# Reshaping a minibinder against a GIY-YIG nuclease family protein

The surface covered by this binder is a patch of aromatic and aliphatic side chains on the target's strands, bordered by loops and a helix rich in charged residues. The target is a GIY-YIG nuclease family protein, and its partner is a 93-residue minibinder. All structures and binding effects described here are computed, not measured.

Target sequence: MKSTAQDTNINPSKYHFVYILQCRDGSFYTGYAVNIEHRLREHQRGRGSKYVRSRLPVKLVYYEVYTSKESAMSREAEIKKMPRKKKEELIKNSGVRSQNSE

Starting binder: EEAEDPKDSKGKIRPVRATLENETSKITFDAEFHVEEEDDELISALIVEEKNGKVVRGFLFRAPRESTGEVFDVKVIGQNGKEEDAKLRITPL

Modelled complex:
Amino acid sequence: MKSTAQDTNINPSKYHFVYILQCRDGSFYTGYAVNIEHRLREHQRGRGSKYVRSRLPVKLVYYEVYTSKESAMSREAEIKKMPRKKKEELIKNSGVRSQNSE
Amino acid sequence: EEAEDPKDSKGKIRPVRATLENETSKITFDAEFHVEEEDDELISALIVEEKNGKVVRGFLFRAPRESTGEVFDVKVIGQNGKEEDAKLRITPL
Repeated sequence: MKSTAQDTNINPSKYHFVYILQCRDGSFYTGYAVNIEHRLREHQRGRGSKYVRSRLPVKLVYYEVYTSKESAMSREAEIKKMPRKKKEELIKNSGVRSQNSE
Repeated sequence: EEAEDPKDSKGKIRPVRATLENETSKITFDAEFHVEEEDDELISALIVEEKNGKVVRGFLFRAPRESTGEVFDVKVIGQNGKEEDAKLRITPL
């Protein structure tokens, strides 16, 4: 069979991202997305949040990937509450080889 | 009423065996390859290893759009947003 050629034009929602942008003025913006590259492009083009739009250009300085929206949004809320120094530590201590399996 | 058949993905999600190698490390793992965006020159994609429904490793990367066999020179975007050159080998599962 047997693959039915099911196509949809939507990004699959299996993965959920929490991210931090650094804005031109040095401030941080925390956000959530299902397609992080698309969301970054929206921000860069001035089609994102009002906060980011007034502080372009921005760059991605941190992200995490989750398999559930609930986990990603809970983490987004947690990161938003962090003081700046804590966010800086989070960014500094992350890297490519990154997520320790327990 | 229940029709949670697996919807085919629109980002071309494919199970793969991935080897990601840079100058200091080489890791091989089974993962899902997920294309997020592409234009005339580049593909932006995600490779994610899950265990017990949780993400163990997730790598965002960019690769040249030109199709090649099994090995790609990629720019991996680390969790700290920094790009790193690496070689990525994928084979279908």

At the outset, binder Leu46, Val48, Val55 and Leu60 cover a patch that includes target Tyr15, Phe17, Tyr63 and Val65. Around it, binder Glu32 and Glu50 form salt bridges with target Lys14, while binder Arg62 pairs with target Glu37. Each round makes replacements in the best design so far.

## Round 1: E2R/F61V

The E2R/F61V variant is predicted to bind more strongly than the starting design, and both replacements are kept. Neither binder position 2, in a loop, nor 61, on strand 4, holds a steady target contact before or after. The binder shifts its pose, but the contacts do not explain the gain.

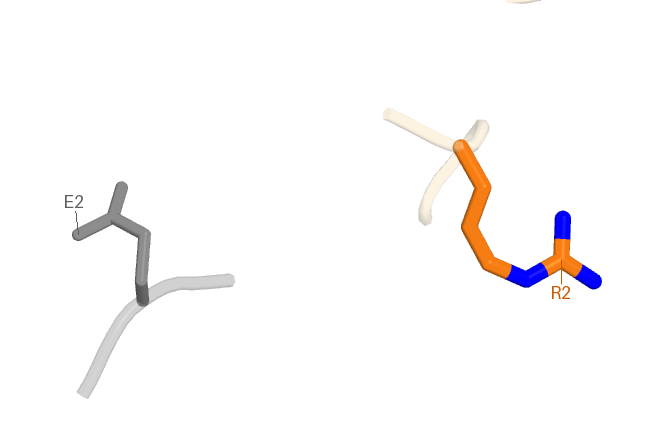
E2R, with the old binder laid onto the new pose, the old side chain gray and the new one orange; target residues, blue in close-ups, are too distant to appear here. Dashes in these pictures mark polar contacts in a single prediction; a bond that most other predictions lack is treated as absent in the text.

## Round 2: L60F/I77K

The modelled binding of L60F/I77K falls far short of the best design so far, and the pair is dropped. Binder Leu60, on strand 4, rests against target Ile36 and Tyr63, and both it and Ile77, on strand 5, hydrogen-bond to Tyr63 through their backbones. The variant cannot be placed reliably. A phenyl ring may be too bulky here, though the new lysine could also be responsible.

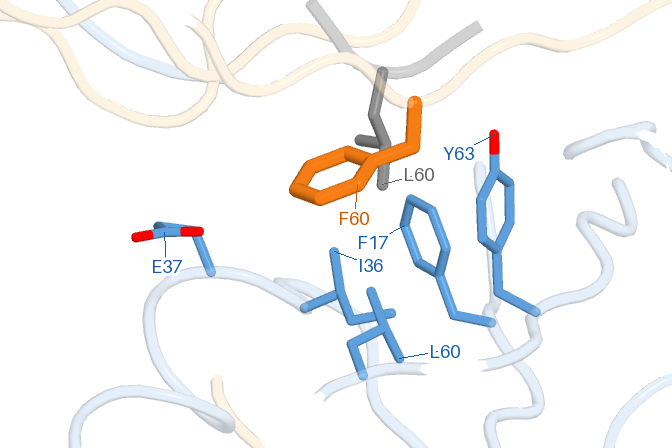
L60F with target Phe17, Ile36, Glu37, Leu60 and Tyr63.

## Round 3: V55Q/R57G

For V55Q/R57G, predicted affinity is sharply down, so neither strand 4 replacement stays. Binder Val55 sits against target Val65, Tyr66 and Gln99, while Arg57 has no lasting partner. No trustworthy pose emerges. Glutamine may suit this largely nonpolar spot poorly, and glycine may loosen the strand.

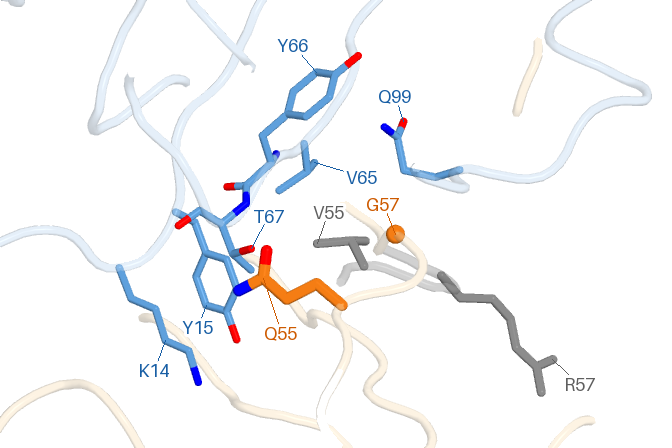
V55Q/R57G laid onto the earlier pose, near target Tyr15, Val65, Tyr66 and Gln99.

## Round 4: E4Y/L46Y

In silico, the affinity of E4Y/L46Y declines steeply, and the variant is set aside. Binder loop residue Glu4 has no stable contact, but Leu46, on strand 3, nestles against target Tyr15, Phe17 and Val65. With the new pose uncertain, crowding by the larger Tyr46 is only a plausible explanation.

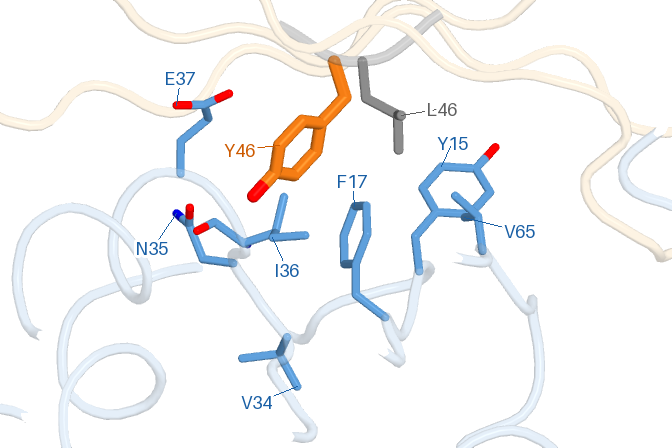
L46Y laid onto the earlier pose, with target residues including Tyr15, Phe17 and Val65.

## Round 5: H34Q

The H34Q variant is expected to bind more strongly and becomes the best design so far. Histidine and glutamine at this strand 2 position both just graze target Tyr15, so the benefit appears indirect. As the pose shifts, binder Lys10 gains a hydrogen bond to the backbone of target Val34 and leans on Asn35, while binder Ser44 gains a hydrogen bond to target Glu37.

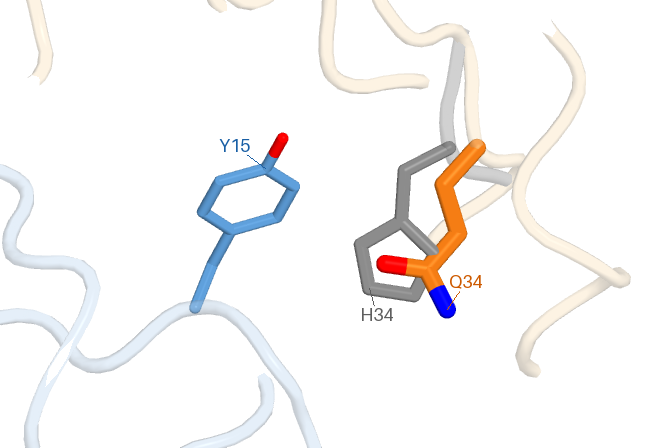
H34Q beside target Tyr15.

## Round 6: E38L/E50R/R62N

In computed binding, E38L/E50R/R62N greatly underperforms the best design so far and is discarded. Binder Glu38, on strand 2, only brushes target Arg41. However, Glu50 on strand 3 pairs with target Lys14 and hydrogen-bonds to Tyr15, and binder Arg62 on strand 4 pairs with target Glu37. The variant has no dependable pose, perhaps because it gives up the complementary charge at both sites.

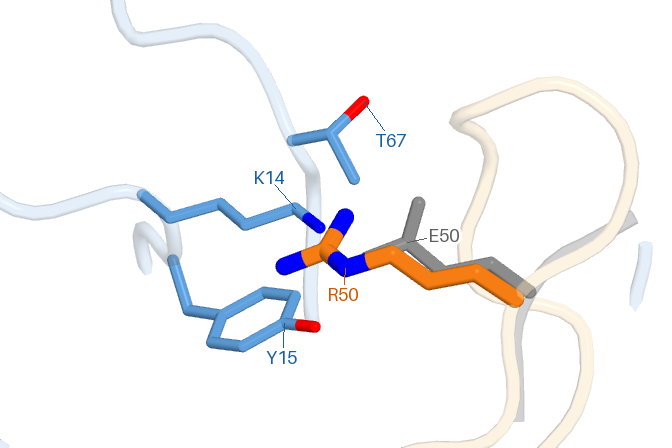
E50R laid onto the earlier pose, with target Lys14, Tyr15 and Thr67.

## Round 7: S44K/L46K/Q79N

Predicted affinity is far lower for S44K/L46K/Q79N, which is not kept. On binder strand 3, Ser44 hydrogen-bonds to target Glu37 and Leu46 covers target Tyr15 and Phe17. Binder loop residue Gln79 hydrogen-bonds to the backbone of target Tyr63. The variant's placement is unresolved. Burying a charge at position 46 could be costly, but the effects of these replacements cannot be separated.

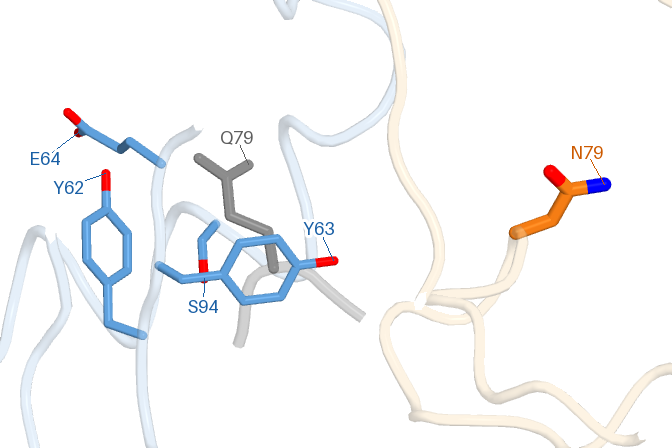
Q79N laid onto the earlier pose, with target Tyr62, Tyr63, Glu64 and Ser94.

## Round 8: S9Q/G53N

The computed affinity of S9Q/G53N is on par with the best design so far, so these loop replacements are not adopted. Binder position 9 loses a faint contact with target Asn35, while Asn53 preserves glycine's backbone hydrogen bond to target Thr67. In the shifted pose, binder Val56 gains a backbone hydrogen bond to target Ser98 and binder Glu36 loses its packing against target Glu37, possibly an even trade.

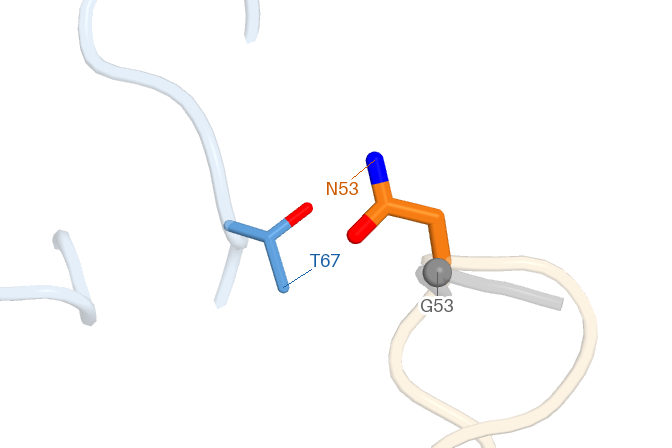
G53N beside target Thr67.

## Round 9: G53T/V56S

The G53T/V56S variant is predicted to bind much less strongly and is dropped. Binder Thr53 loses the backbone hydrogen bond to target Thr67, although position 56 on strand 4, previously unengaged, now bonds backbone to backbone with target Val65. The pose moves: binder Glu32 gains bonds to target Lys14 and Tyr15, but binder Glu50 loses its hydrogen bond to Tyr15, and Lys10 lets go of target Val34 and Asn35. Since asparagine seems tolerated at 53, threonine's branching may strain the loop, or Ser56 may be the cause.

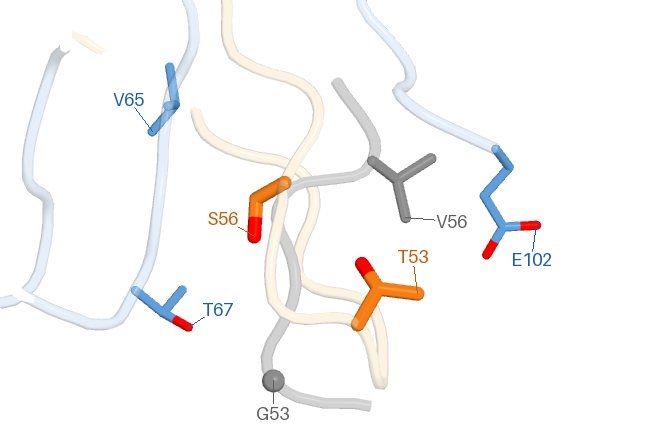
G53T/V56S, with the old binder laid onto the new pose, near target Val65, Thr67 and Glu102.

## Round 10: E32R/E50N

Modelled binding for E32R/E50N trails the best design so far by a wide margin, and both glutamates stay. Binder Glu32, on strand 2, lies against target Tyr15, while Glu50 bonds to target Lys14 and Tyr15. No reliable pose is found. Removing both acids and adding an arginine likely makes this region less welcoming to the target's lysine.

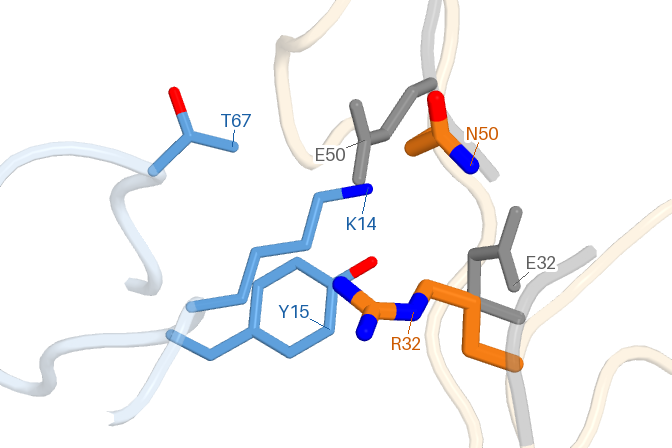
E32R/E50N laid onto the earlier pose, with target Lys14, Tyr15 and Thr67.

## Round 11: E4D

For E4D, predicted affinity is essentially flat, so the binder keeps Glu4. That loop residue has no steady partner, and aspartate only skims target His38 in a shifted pose. Shortening a peripheral side chain while keeping its charge seems to matter little.

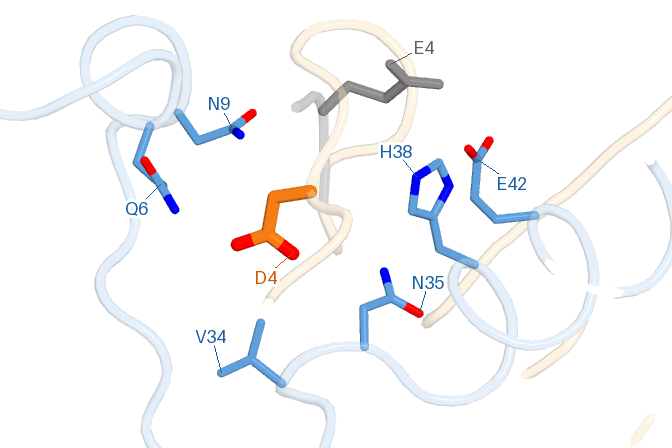
E4D with target residues including Val34, Asn35 and His38.

## Round 12: E37Y/G78L

In silico, E37Y/G78L improves on the affinity of the best design so far and is carried forward. Binder Glu37, on strand 2, hydrogen-bonds to target His38 and rests against His38 and Arg41. Tyrosine instead lies against target Glu37 and Arg41 and hydrogen-bonds to the arginine, so a broad ring with a polar tip may suit this helix. Binder position 78, on strand 5, touches target Tyr63 only lightly before and after, and binder Leu60 loses its packing there. Either replacement could contribute to the gain.

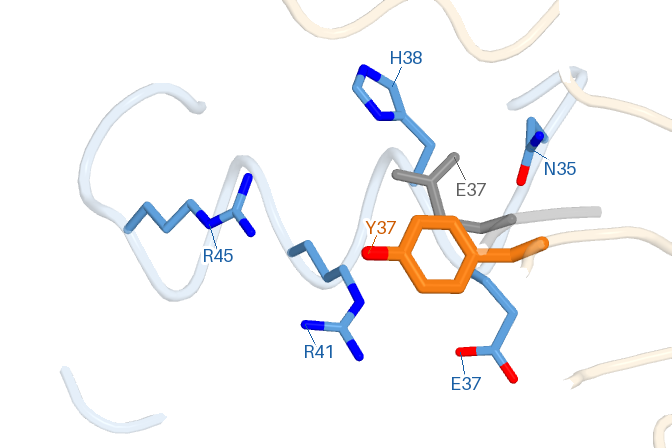
E37Y with target Asn35, Glu37, His38, Arg41 and Arg45.

## Round 13: L46H/E50R/R57E

The L46H/E50R/R57E variant is expected to bind far more weakly and is rejected. Binder Arg57 has no steady contact, but Leu46 covers target Tyr15, Phe17 and Val65, and Glu50 pairs with target Lys14. The new pose is uncertain. A polar histidine on the hydrophobic patch and an arginine facing lysine are both reasonable suspects.

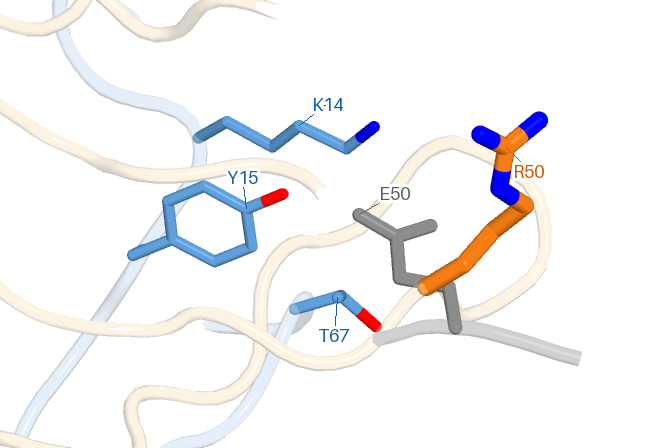
E50R laid onto the earlier pose, near target Lys14, Tyr15 and Thr67.

## Round 14: E32Y/E38I/V48A

The computed binding of E32Y/E38I/V48A outperforms the best design so far, and all three replacements are kept. Their own contacts hardly change: binder position 32 still grazes target Tyr15, position 38 stays unengaged, and Ala48 on strand 3 meets Tyr15 as valine does. As the pose shifts, binder Val55 trades target Tyr66 for Tyr15, binder Leu60 regains target Tyr63, and binder Asn80 leaves target Gly95. The smaller alanine might let the surfaces settle together, but it is not tested alone.

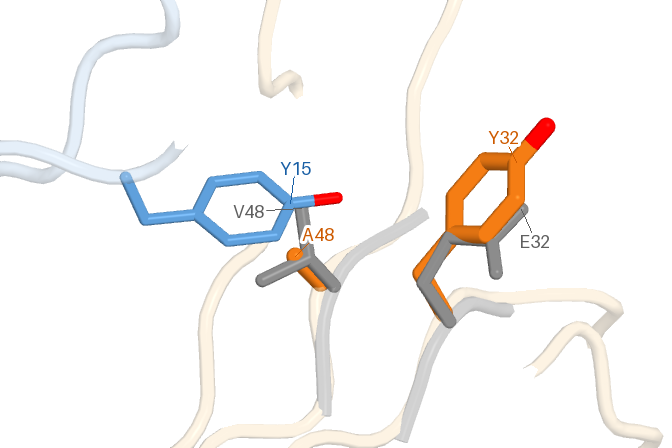
E32Y/V48A around target Tyr15.

## Round 15: L42R/N80L

Predicted affinity is down for L42R/N80L, so it goes no further. Binder Leu42, on strand 3, lightly touches target Glu37 and Arg41, whereas arginine puts a like charge near Arg41. Binder loop position 80 trades its backbone hydrogen bond with target Ser94 for one with Val61 and meets Ile91. Binder Gly81 gains a backbone bond to target Leu60, but binder Gln79 loses its hold on target Tyr62 and Tyr63. Repulsion, the rearranged loop contacts or both may explain the decline.

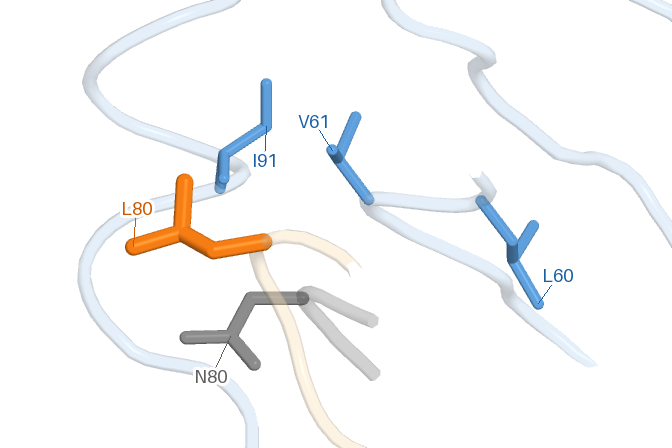
N80L, with the old binder laid onto the new pose, near target Leu60, Val61 and Ile91.

## Round 16: R2A/K10I/L42R

The modelled affinity of R2A/K10I/L42R declines relative to the best design so far, which stands. Binder loop positions 2 and 10 lose faint contacts, the former with target Arg39 and the latter with Pro12 and Val34. This time binder Arg42 forms a salt bridge with target Glu37, while binder Ser44 loses its hydrogen bond to that residue in the shifted pose. The new bridge may simply displace an existing interaction.

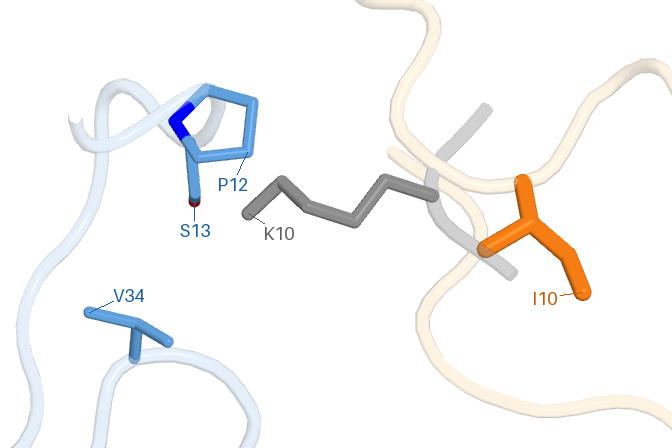
K10I with target Pro12, Ser13 and Val34.

## Round 17: R2W/F59T

The R2W/F59T variant is predicted to bind about as strongly as the best design so far and is not adopted. Binder Trp2 loses the glancing contact with target Arg39, and Thr59 on strand 4 skims target Tyr63 just as phenylalanine does. A shift brings binder Val55 against target Tyr66 and binder Asn80 against target Gly95, with no evident benefit.

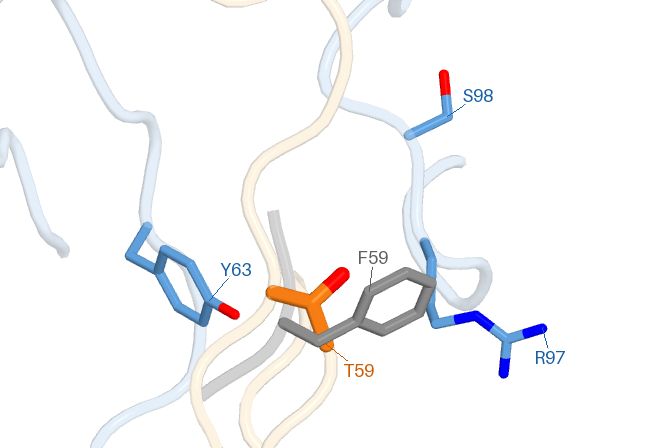
F59T with target Tyr63, Arg97 and Ser98.

## The final design

The overall best comes from round 14 and carries E2R/E32Y/H34Q/E37Y/E38I/V48A/F61V/G78L. Its predicted binding is far better than the starting design's, and its interface is modelled with confidence.

Final binder: ERAEDPKDSKGKIRPVRATLENETSKITFDAYFQVEYIDDELISALIAEEKNGKVVRGFLVRAPRESTGEVFDVKVILQNGKEEDAKLRITPL

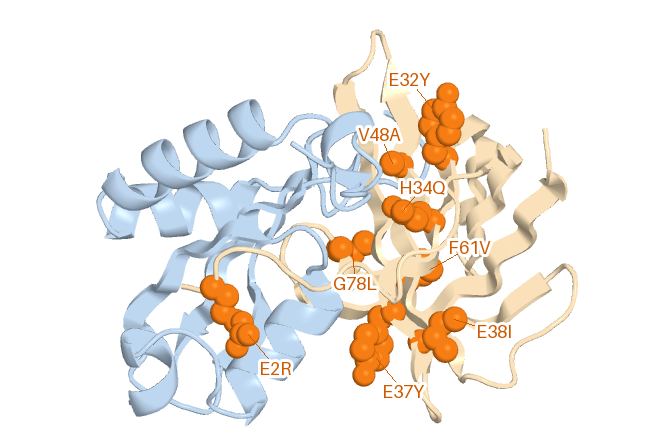
The whole final complex, with the target pale blue, the binder pale orange and side chains that differ from the start as orange spheres.

## What this target wants from a binder

The predictions favor an aliphatic center, with binder Leu46, Ala48, Val55 and Leu60 covering target Tyr15, Phe17, Ile36, Tyr63 and Val65. Around it, they favor an acid at binder position 50 for target Lys14, and Ser44 and Arg62 for target Glu37. Tyrosine at binder position 37 appears to suit the helix near target Arg41. Backbone hydrogen bonds complete the interface, from binder Gly53 to target Thr67, binder Leu60, Ile77 and Gln79 to target Tyr63, and binder Asn80 to target Ser94.

Most replacements come in groups, so the cautions are inferences. The predictions disfavor variants with aromatic or charged residues at binder position 46, no acid at 50, glutamine at 55, phenylalanine at 60 or arginine at 42, as well as those that break the backbone bonds made by binder positions 53 and 79.